Target, the FAD assembly factor SdhE from Hyphomicrobium album (possibly one domain of it): MQDDLETRRRRAAYRAAHRGTKEMDIVLGRYAEARLASMSPTELAVFERLLALPDPLLNQWFTQGSVVDAGEFAGLIDGLRAHHGLSQLAAGEGFETK

Starting design, an 84-residue minibinder: MSKKEIIELLEEAEKSGSKNKYRRVILLIYLEYNEEKQKAKKKGNKKEAEDILGELKMLFKNLRSNSDDRKKLLRRVIKFIKEL

Structure prediction before any mutation:
Amino acid sequence: MQDDLETRRRRAAYRAAHRGTKEMDIVLGRYAEARLASMSPTELAVFERLLALPDPLLNQWFTQGSVVDAGEFAGLIDGLRAHHGLSQLAAGEGFETK
Amino acid sequence: MSKKEIIELLEEAEKSGSKNKYRRVILLIYLEYNEEKQKAKKKGNKKEAEDILGELKMLFKNLRSNSDDRKKLLRRVIKFIKEL
């Protein structure tokens, strides 16, 4: 571990809030602001890897009806969607239910 | 986000014809109004946000439908927001 946990959290918060599109800054940045302090080191590591993924892929996961091929990120994506109320919008069922 | 900004974004997405641009704009507006719903202290403000969110969900679903239905719904959403 090159940096202490607090430094890693601050860096992740900055990266999450500076994606370059307003919608991604909100989804990732506001989630980071609310949750980073409570993430375990293992959870933080997954979040750091998520932040390295390209925005088109992340946007697809946030707005599609299913989280196809999300792998280790599936739980985190579900958390991000739930945090923002996106599960109803992005699930493909958010309209029809039903 | 102001109602004027919302309408401008929706109109820009309409002009593009791009499903991807529609999706990004709807996501942005949904995020803003879902937060406003959660922070609303008055019932009127919460209901207004819920109404806008409902219209955005309907529009989002129709991004996968035919373009005529999508355009009609988009114009209805814009008119609805203007009248709030």

The site combines a helical stretch of the target (K22, E23, I26, V27, R30) with its T63 and its H84 to L89 segment, giving a partly hydrophobic surface with charged edges. The binder's second helix lies across it, with L27 and L31 in the middle, and the third adds K57 and F60. All structures and binding outcomes here are computed predictions, not assay results. Mutated positions always belong to the binder.

The first candidate carries I6F, Y30H and K61R. Y30 hydrogen-bonds to the backbone of target G85 and rests on L86 and L89, K61 grazes target E96, and I6 has no stable contact. This variant is predicted to engage the target less strongly than the starting design, which stays the best so far. It has no reliable pose. The smaller ring at 30 may cost packing, but any of the three could be responsible.

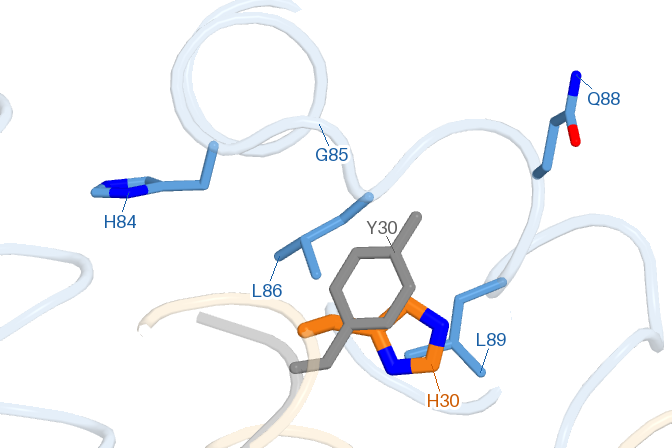
Y30H near target G85, L86 and L89, with the old side chain gray, the new one orange and target residues blue. Dashes in these pictures mark polar contacts in a single prediction; the discussion ignores those that don't recur across predictions.

Next come Y30R, L31Y, E35K and K61Q. Besides the two positions just described, these affect L31, which nestles against target E23, I26, V27, H84 and L86, and E35, which forms a salt bridge with target R30. This binder should bind far less avidly, and it cannot be placed with confidence. Tyrosine may crowd the leucine's spot, while lysine at 35 would face a like charge.

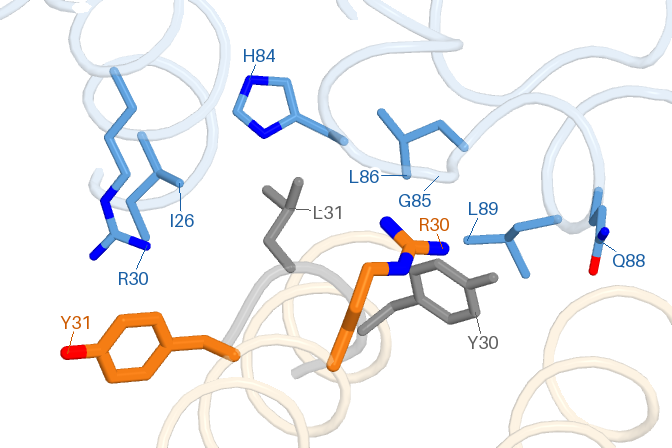
Y30R and L31Y laid onto the earlier pose, near target I26, R30, H84 and L86.

Now take R24H, L31D and N34Q. R24 lies against target E23, L31 fills the central patch, and N34 hydrogen-bonds to the backbone of target H84. Together the mutations loosen predicted binding sharply and leave the pose uncertain. Aspartate at 31 is a natural suspect, since burying a charge against hydrophobic side chains is costly.

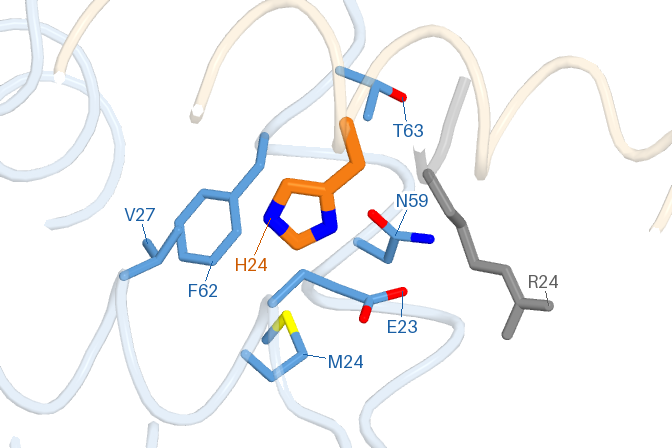
R24H near target E23, V27 and N59.

Another candidate combines R23E, R24M, L31Y and R64F. R23 brushes target N59, T63 and Q64, R24 and L31 both touch target E23, and R64 has no lasting partner. Binding probably deteriorates a great deal, with no trustworthy pose. Besides enlarging residue 31, this set strips positive charge from near the acidic target E23.

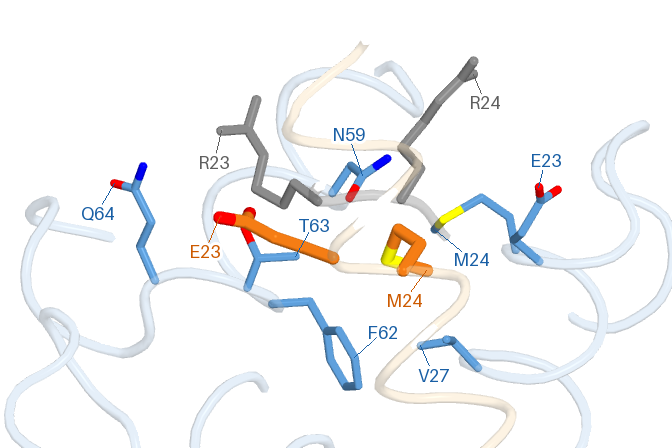
R24M and R23E near target E23, N59, T63 and Q64.

R23H, L28M and E35M alter the lightly engaged R23, the leucine that leans on target K22 and E23, and the glutamate paired with target R30. The change seems to hurt predicted binding. No dependable pose emerges, so the lost charge pair is only one possible cause.

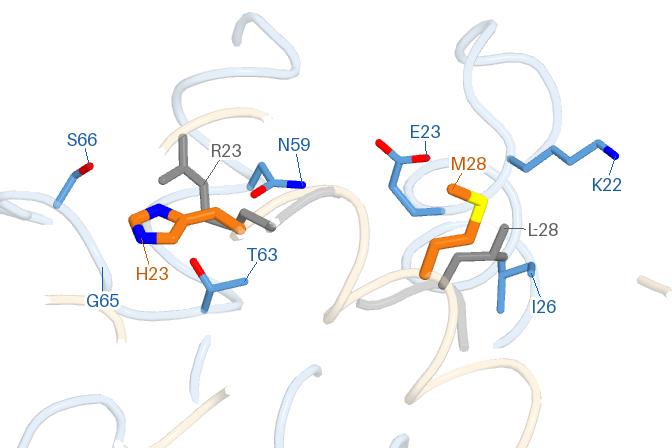
R23H and L28M near target K22, E23 and T63.

With N34H, K57A and K61R, the residues replaced are the asparagine bonded to target H84, a lysine lying on target Q88 and the lysine grazing target E96. This variant is predicted to engage the target more strongly and becomes the best design so far. The pose shifts: H34 packs against target H84, A57 reaches target Q88 and L89, and R61 hydrogen-bonds to the Q88 backbone and touches G92, although binder L27 leaves target L86. A short side chain at 57 may let the third helix settle closer. K61R also appeared in a losing set, so it guarantees nothing alone.

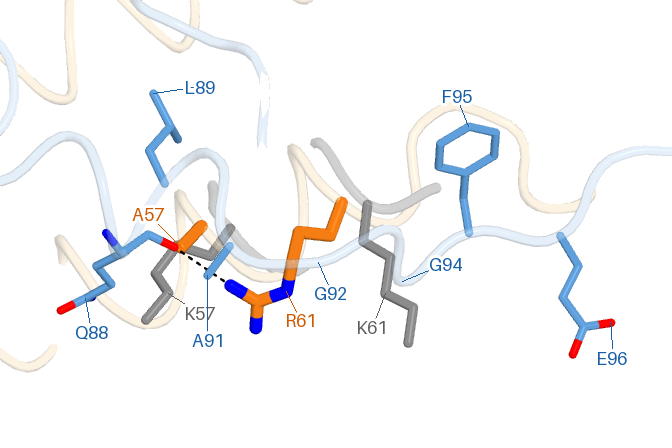
K57A and K61R near target Q88, L89 and G92.

On that new background come L28D, E35Q, L53Q and R64Y. L28 touches target K22 and E23, E35 pairs with target R30, and L53 and R64 only skim target Q88 and E96, respectively. The binder should bind much less avidly, and its placement is unclear. Aspartate at 28 would trade a hydrophobic contact for a negative charge beside target E23, which may be part of the problem.

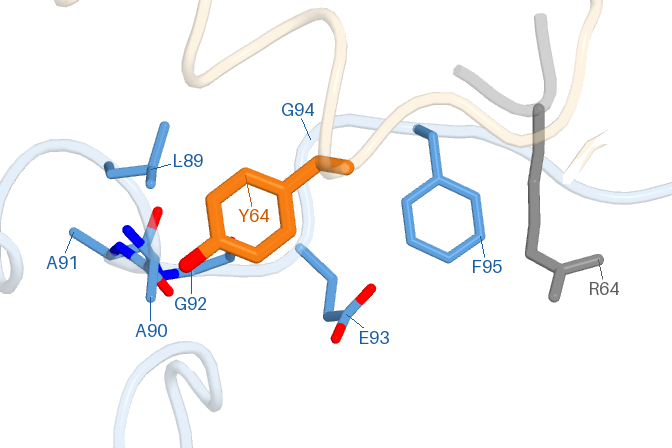
R64Y laid onto the earlier pose, near the target loop from A90 to F95.

The next pair is R23K and L27F. R23 makes only glancing contact with target T63, while L27 sits on target E23 and T63. Engineered into the best design so far, they tighten predicted binding, and both are kept. K23 remains marginal, but F27 spreads across target E23, V27, N59, F62, T63, L86 and L89. Binder Y30 also gains packing and a hydrogen bond with target Q88. The phenyl ring probably fills space that leucine left open, though it is not tested apart from R23K.

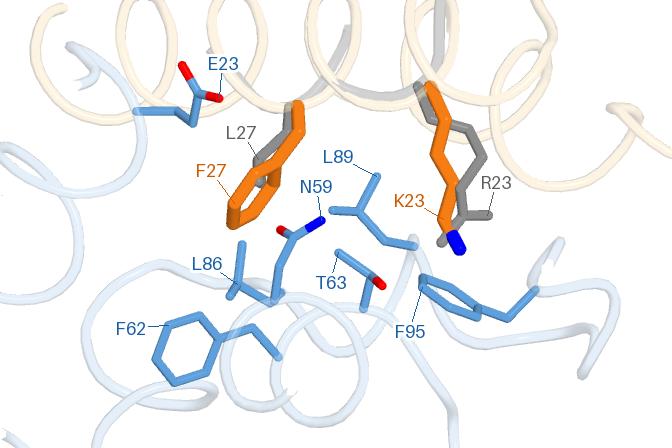
L27F and R23K near target E23, F62, T63, L86 and L89.

F27Y, L31F, E35D and R61E change both central hydrophobic residues, the partner of target R30 and the arginine bonded to the target's Q88 backbone. Binding probably deteriorates badly, and no convincing pose is found. Even conservative swaps can be demanding: tyrosine adds a hydroxyl that needs a partner, phenylalanine needs room, and aspartate has less reach than glutamate.

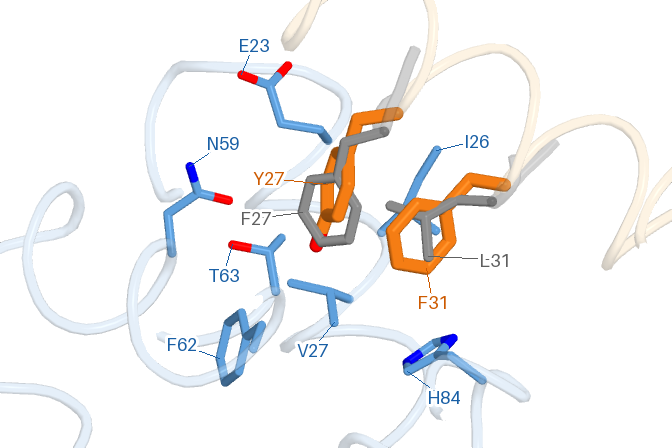
F27Y and L31F laid onto the earlier pose, near target I26, V27, F62 and H84.

Then there are Y30L, E32R, E35M and A57E. Y30 hydrogen-bonds to target G85 and Q88, E32 just brushes target I26, E35 pairs with target R30, and A57 sits against target Q88. The change seems to hurt predicted binding severely, leaving the pose unresolved. Leucine cannot make side-chain hydrogen bonds, and the mutations at 32 and 35 turn an acidic patch positive near target R30.

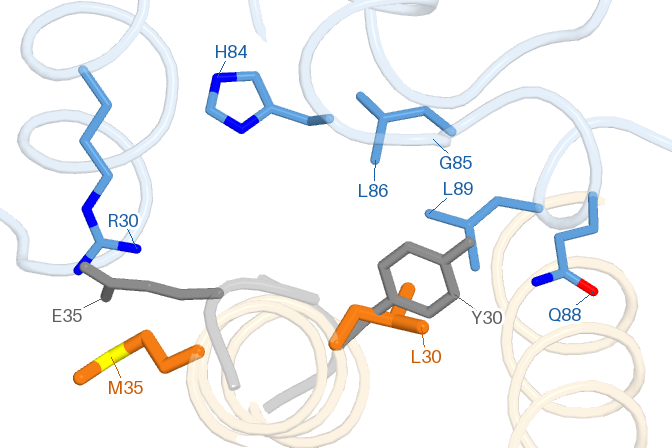
Y30L and E35M laid onto the earlier pose, near target R30, G85 and Q88.

Consider R24N, L31M and G54T. R24 now forms a salt bridge with target E23, L31 contacts target E23, I26, V27 and H84, and G54 grazes target Q88. The variant is predicted to engage the target far less strongly. N24 hydrogen-bonds to target N59, M31 exchanges target E23 for F62, and T54 meets target F95. These contacts apparently fail to make up for the lost salt bridge and for binder Y30 and A57 both leaving target Q88.

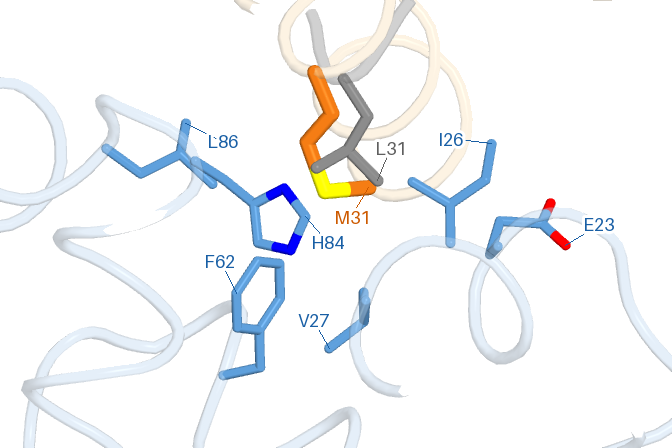
L31M near target I26, V27, F62 and H84.

F27N, E35T and A57V replace the broadly packed ring, the glutamate at target R30 and the alanine at target Q88. This binder should bind far less avidly, and no binding mode stands out. A small, polar asparagine would likely leave much of the hydrophobic surface under F27 uncovered.

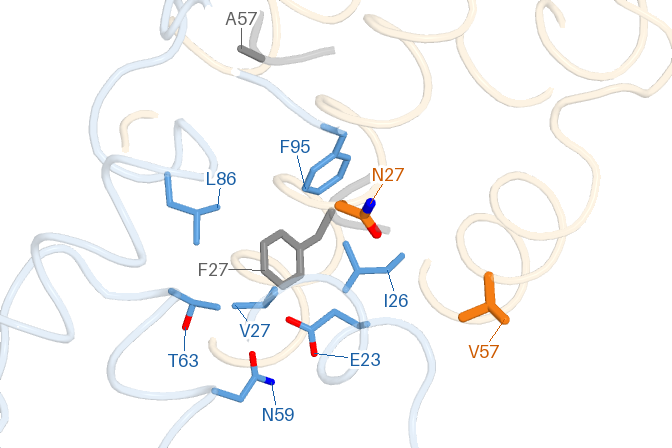
F27N and A57V, with target V27, T63, L86 and F95.

In K23E, R24K and H34R, the old residues skim target T63, pair with target E23 and rest on target H84, respectively. The mutations greatly loosen predicted binding, with no credible pose. Lysine keeps the charge at 24 but lacks arginine's flat, broad tip, and the new acid next door may weaken the attraction to target E23.

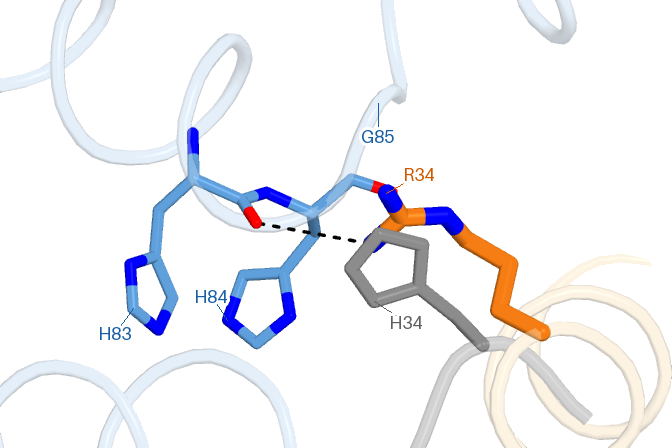
H34R near target H83, H84 and G85.

The following candidate has F27Y, Y30A and E32P. F27 covers the central patch, Y30 runs along target G85 to L89, and E32 has little contact. Binding probably deteriorates steeply, and the pose is uncertain. Alanine removes a whole ring and proline tends to disrupt a helix, so the hydroxyl at 27 cannot be singled out.

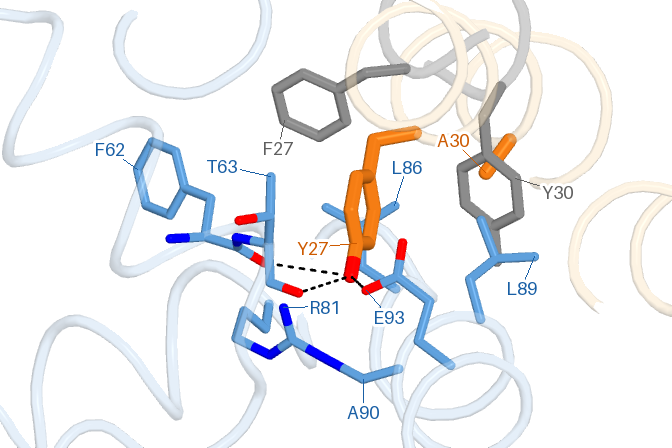
F27Y and Y30A near target F62, T63, L86 and L89.

L28A, A57V and F60W act on the leucine at target K22 and E23, the alanine at target Q88 and the phenylalanine on target T63 and L89. The change seems to hurt predicted binding. W60 keeps its packing and adds a hydrogen bond to the target's L89 backbone, but A28 and V57 barely reach the target. Binder F27 loses target F62, and Y30 loses target Q88. Extra bulk on the third helix may be holding the surfaces apart.

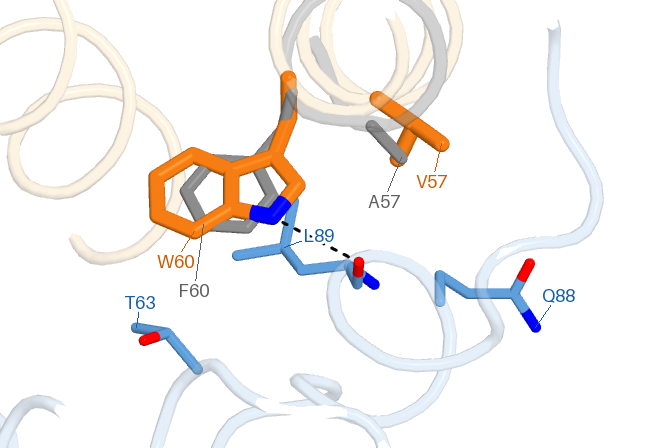
F60W and A57V near target T63, Q88 and L89.

Next up are Y30H, Y33V, M58R and F60M. Y30 bonds to target G85 and Q88, F60 lies on target T63 and L89, and Y33 and M58 have no stable contacts. This variant is predicted to engage the target more strongly, so it takes over as the best design so far. H30 hydrogen-bonds to the backbone of target H84 and G85 and touches L89, M60 packs against target L89 and A91, and V33 and R58 still have no steady partner.

Elsewhere, binder M1 and E5 pick up target K22, and N20 bonds to the target's E96 backbone. Binder F27 loses target F62, L31 loses target E23, and E35 gives up its salt bridge. Smaller residues at 30 and 60 may allow a better overall fit. Since Y30H was also in the first losing set, its value may depend on the surrounding residues.

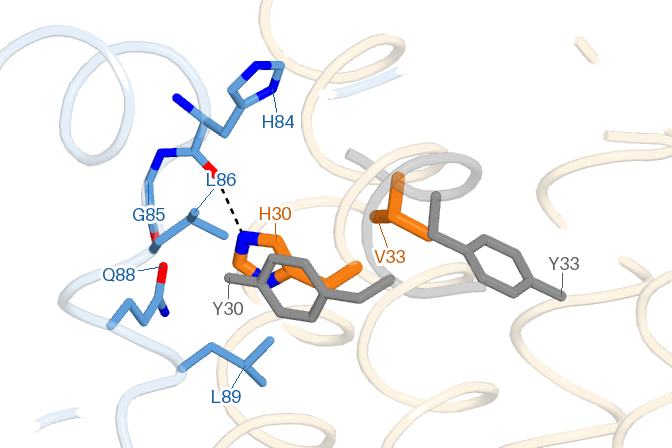
Y30H and Y33V, with target H84, G85 and L89.

E32N and A57P follow. E32 now holds the salt bridge to target R30, and A57 still touches target Q88. The binder should bind less avidly than the best design so far. N32 has no steady contact, binder E35 resumes the salt bridge, and P57 moves to target L89. With the charge pair replaced, proline straining the third helix is a plausible cause.

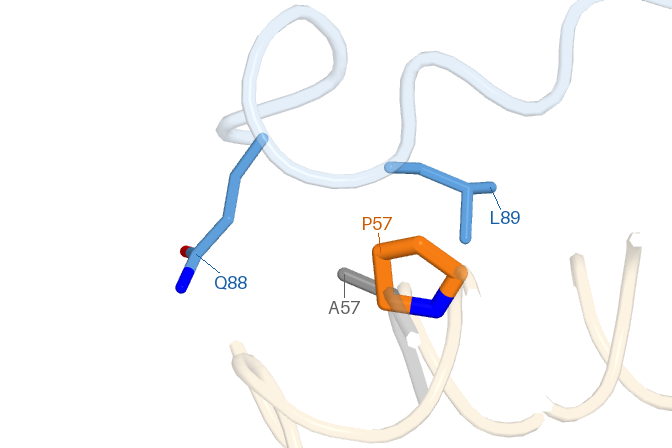
A57P near target Q88 and L89.

L9M and I26A change a residue with no lasting target contact and one that only grazes target L89. They loosen predicted binding. M9 brushes target E23 and A26 loses contact, while binder A57 and M60 come off target Q88 and L89, respectively. The effect looks indirect, perhaps through the way the binder's helices pack together.

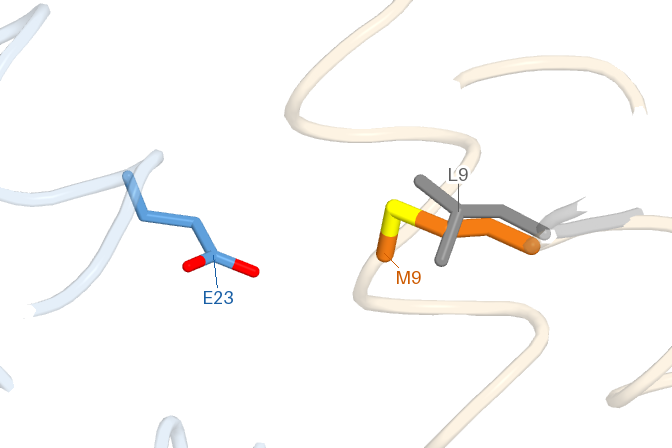
L9M near target E23.

Another candidate brings N20S, H34F, E50K and D51K. N20 lies against target F95 and E96 and bonds to the E96 backbone, H34 bonds to the backbone of target H83 and rests on H84, and the two acids have no stable contacts. Binding probably deteriorates. F34 packs against target H84 and G85 but cannot hydrogen-bond, S20 and both lysines lack steady partners, and binder A57 leaves target Q88. Losing the backbone hydrogen bonds is a likely contributor.

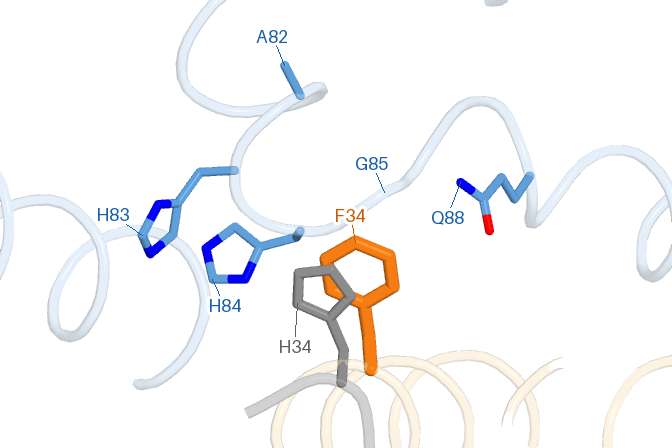
H34F near target H83, H84 and G85.

The best design overall carries R23K, L27F, Y30H, Y33V, N34H, K57A, M58R, F60M and K61R. It has a confidently modelled interface and is predicted to bind far better than the start.

Final design: MSKKEIIELLEEAEKSGSKNKYKRVIFLIHLEVHEEKQKAKKKGNKKEAEDILGELARLMRNLRSNSDDRKKLLRRVIKFIKEL

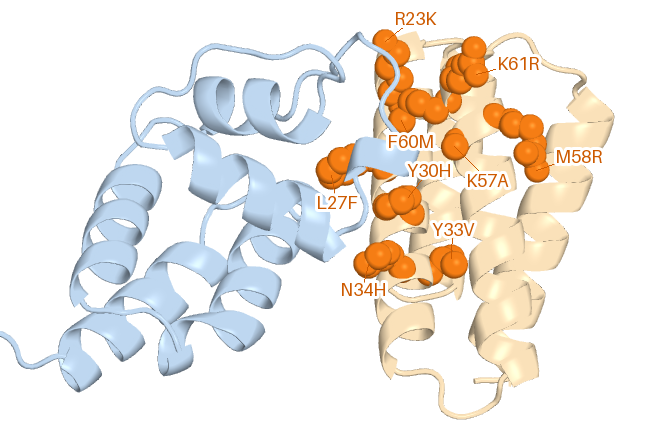
The whole final complex, with the target pale blue, the binder pale orange and side chains that differ from the start as orange spheres.

For this target, the predictions favor a hydrophobic center on the binder's second helix: phenylalanine at 27, covering target V27, T63, L86, L89 and F95, and leucine at 31, against target I26, V27 and H84. Beside these, they favor side chains that can hydrogen-bond to the target's backbone, with histidines at 30 and 34 along H83 to G85 and asparagine at 20 by E96.

At the edges, the preference is for complementary charge: arginine at 24 for target E23, glutamate at 5 for target K22, and glutamates at 32 and 35 near target R30. Leucine at 28 covers target K22 and E23, while a small alanine at 57 and a flexible methionine at 60 suit target Q88 to A91.

The predictions argue against polar groups at 27, replacing L31 or R24, positive charge facing target R30, extra bulk at 57, and proline within the helices. Every candidate changes several residues at once, so these preferences are inferred from combinations.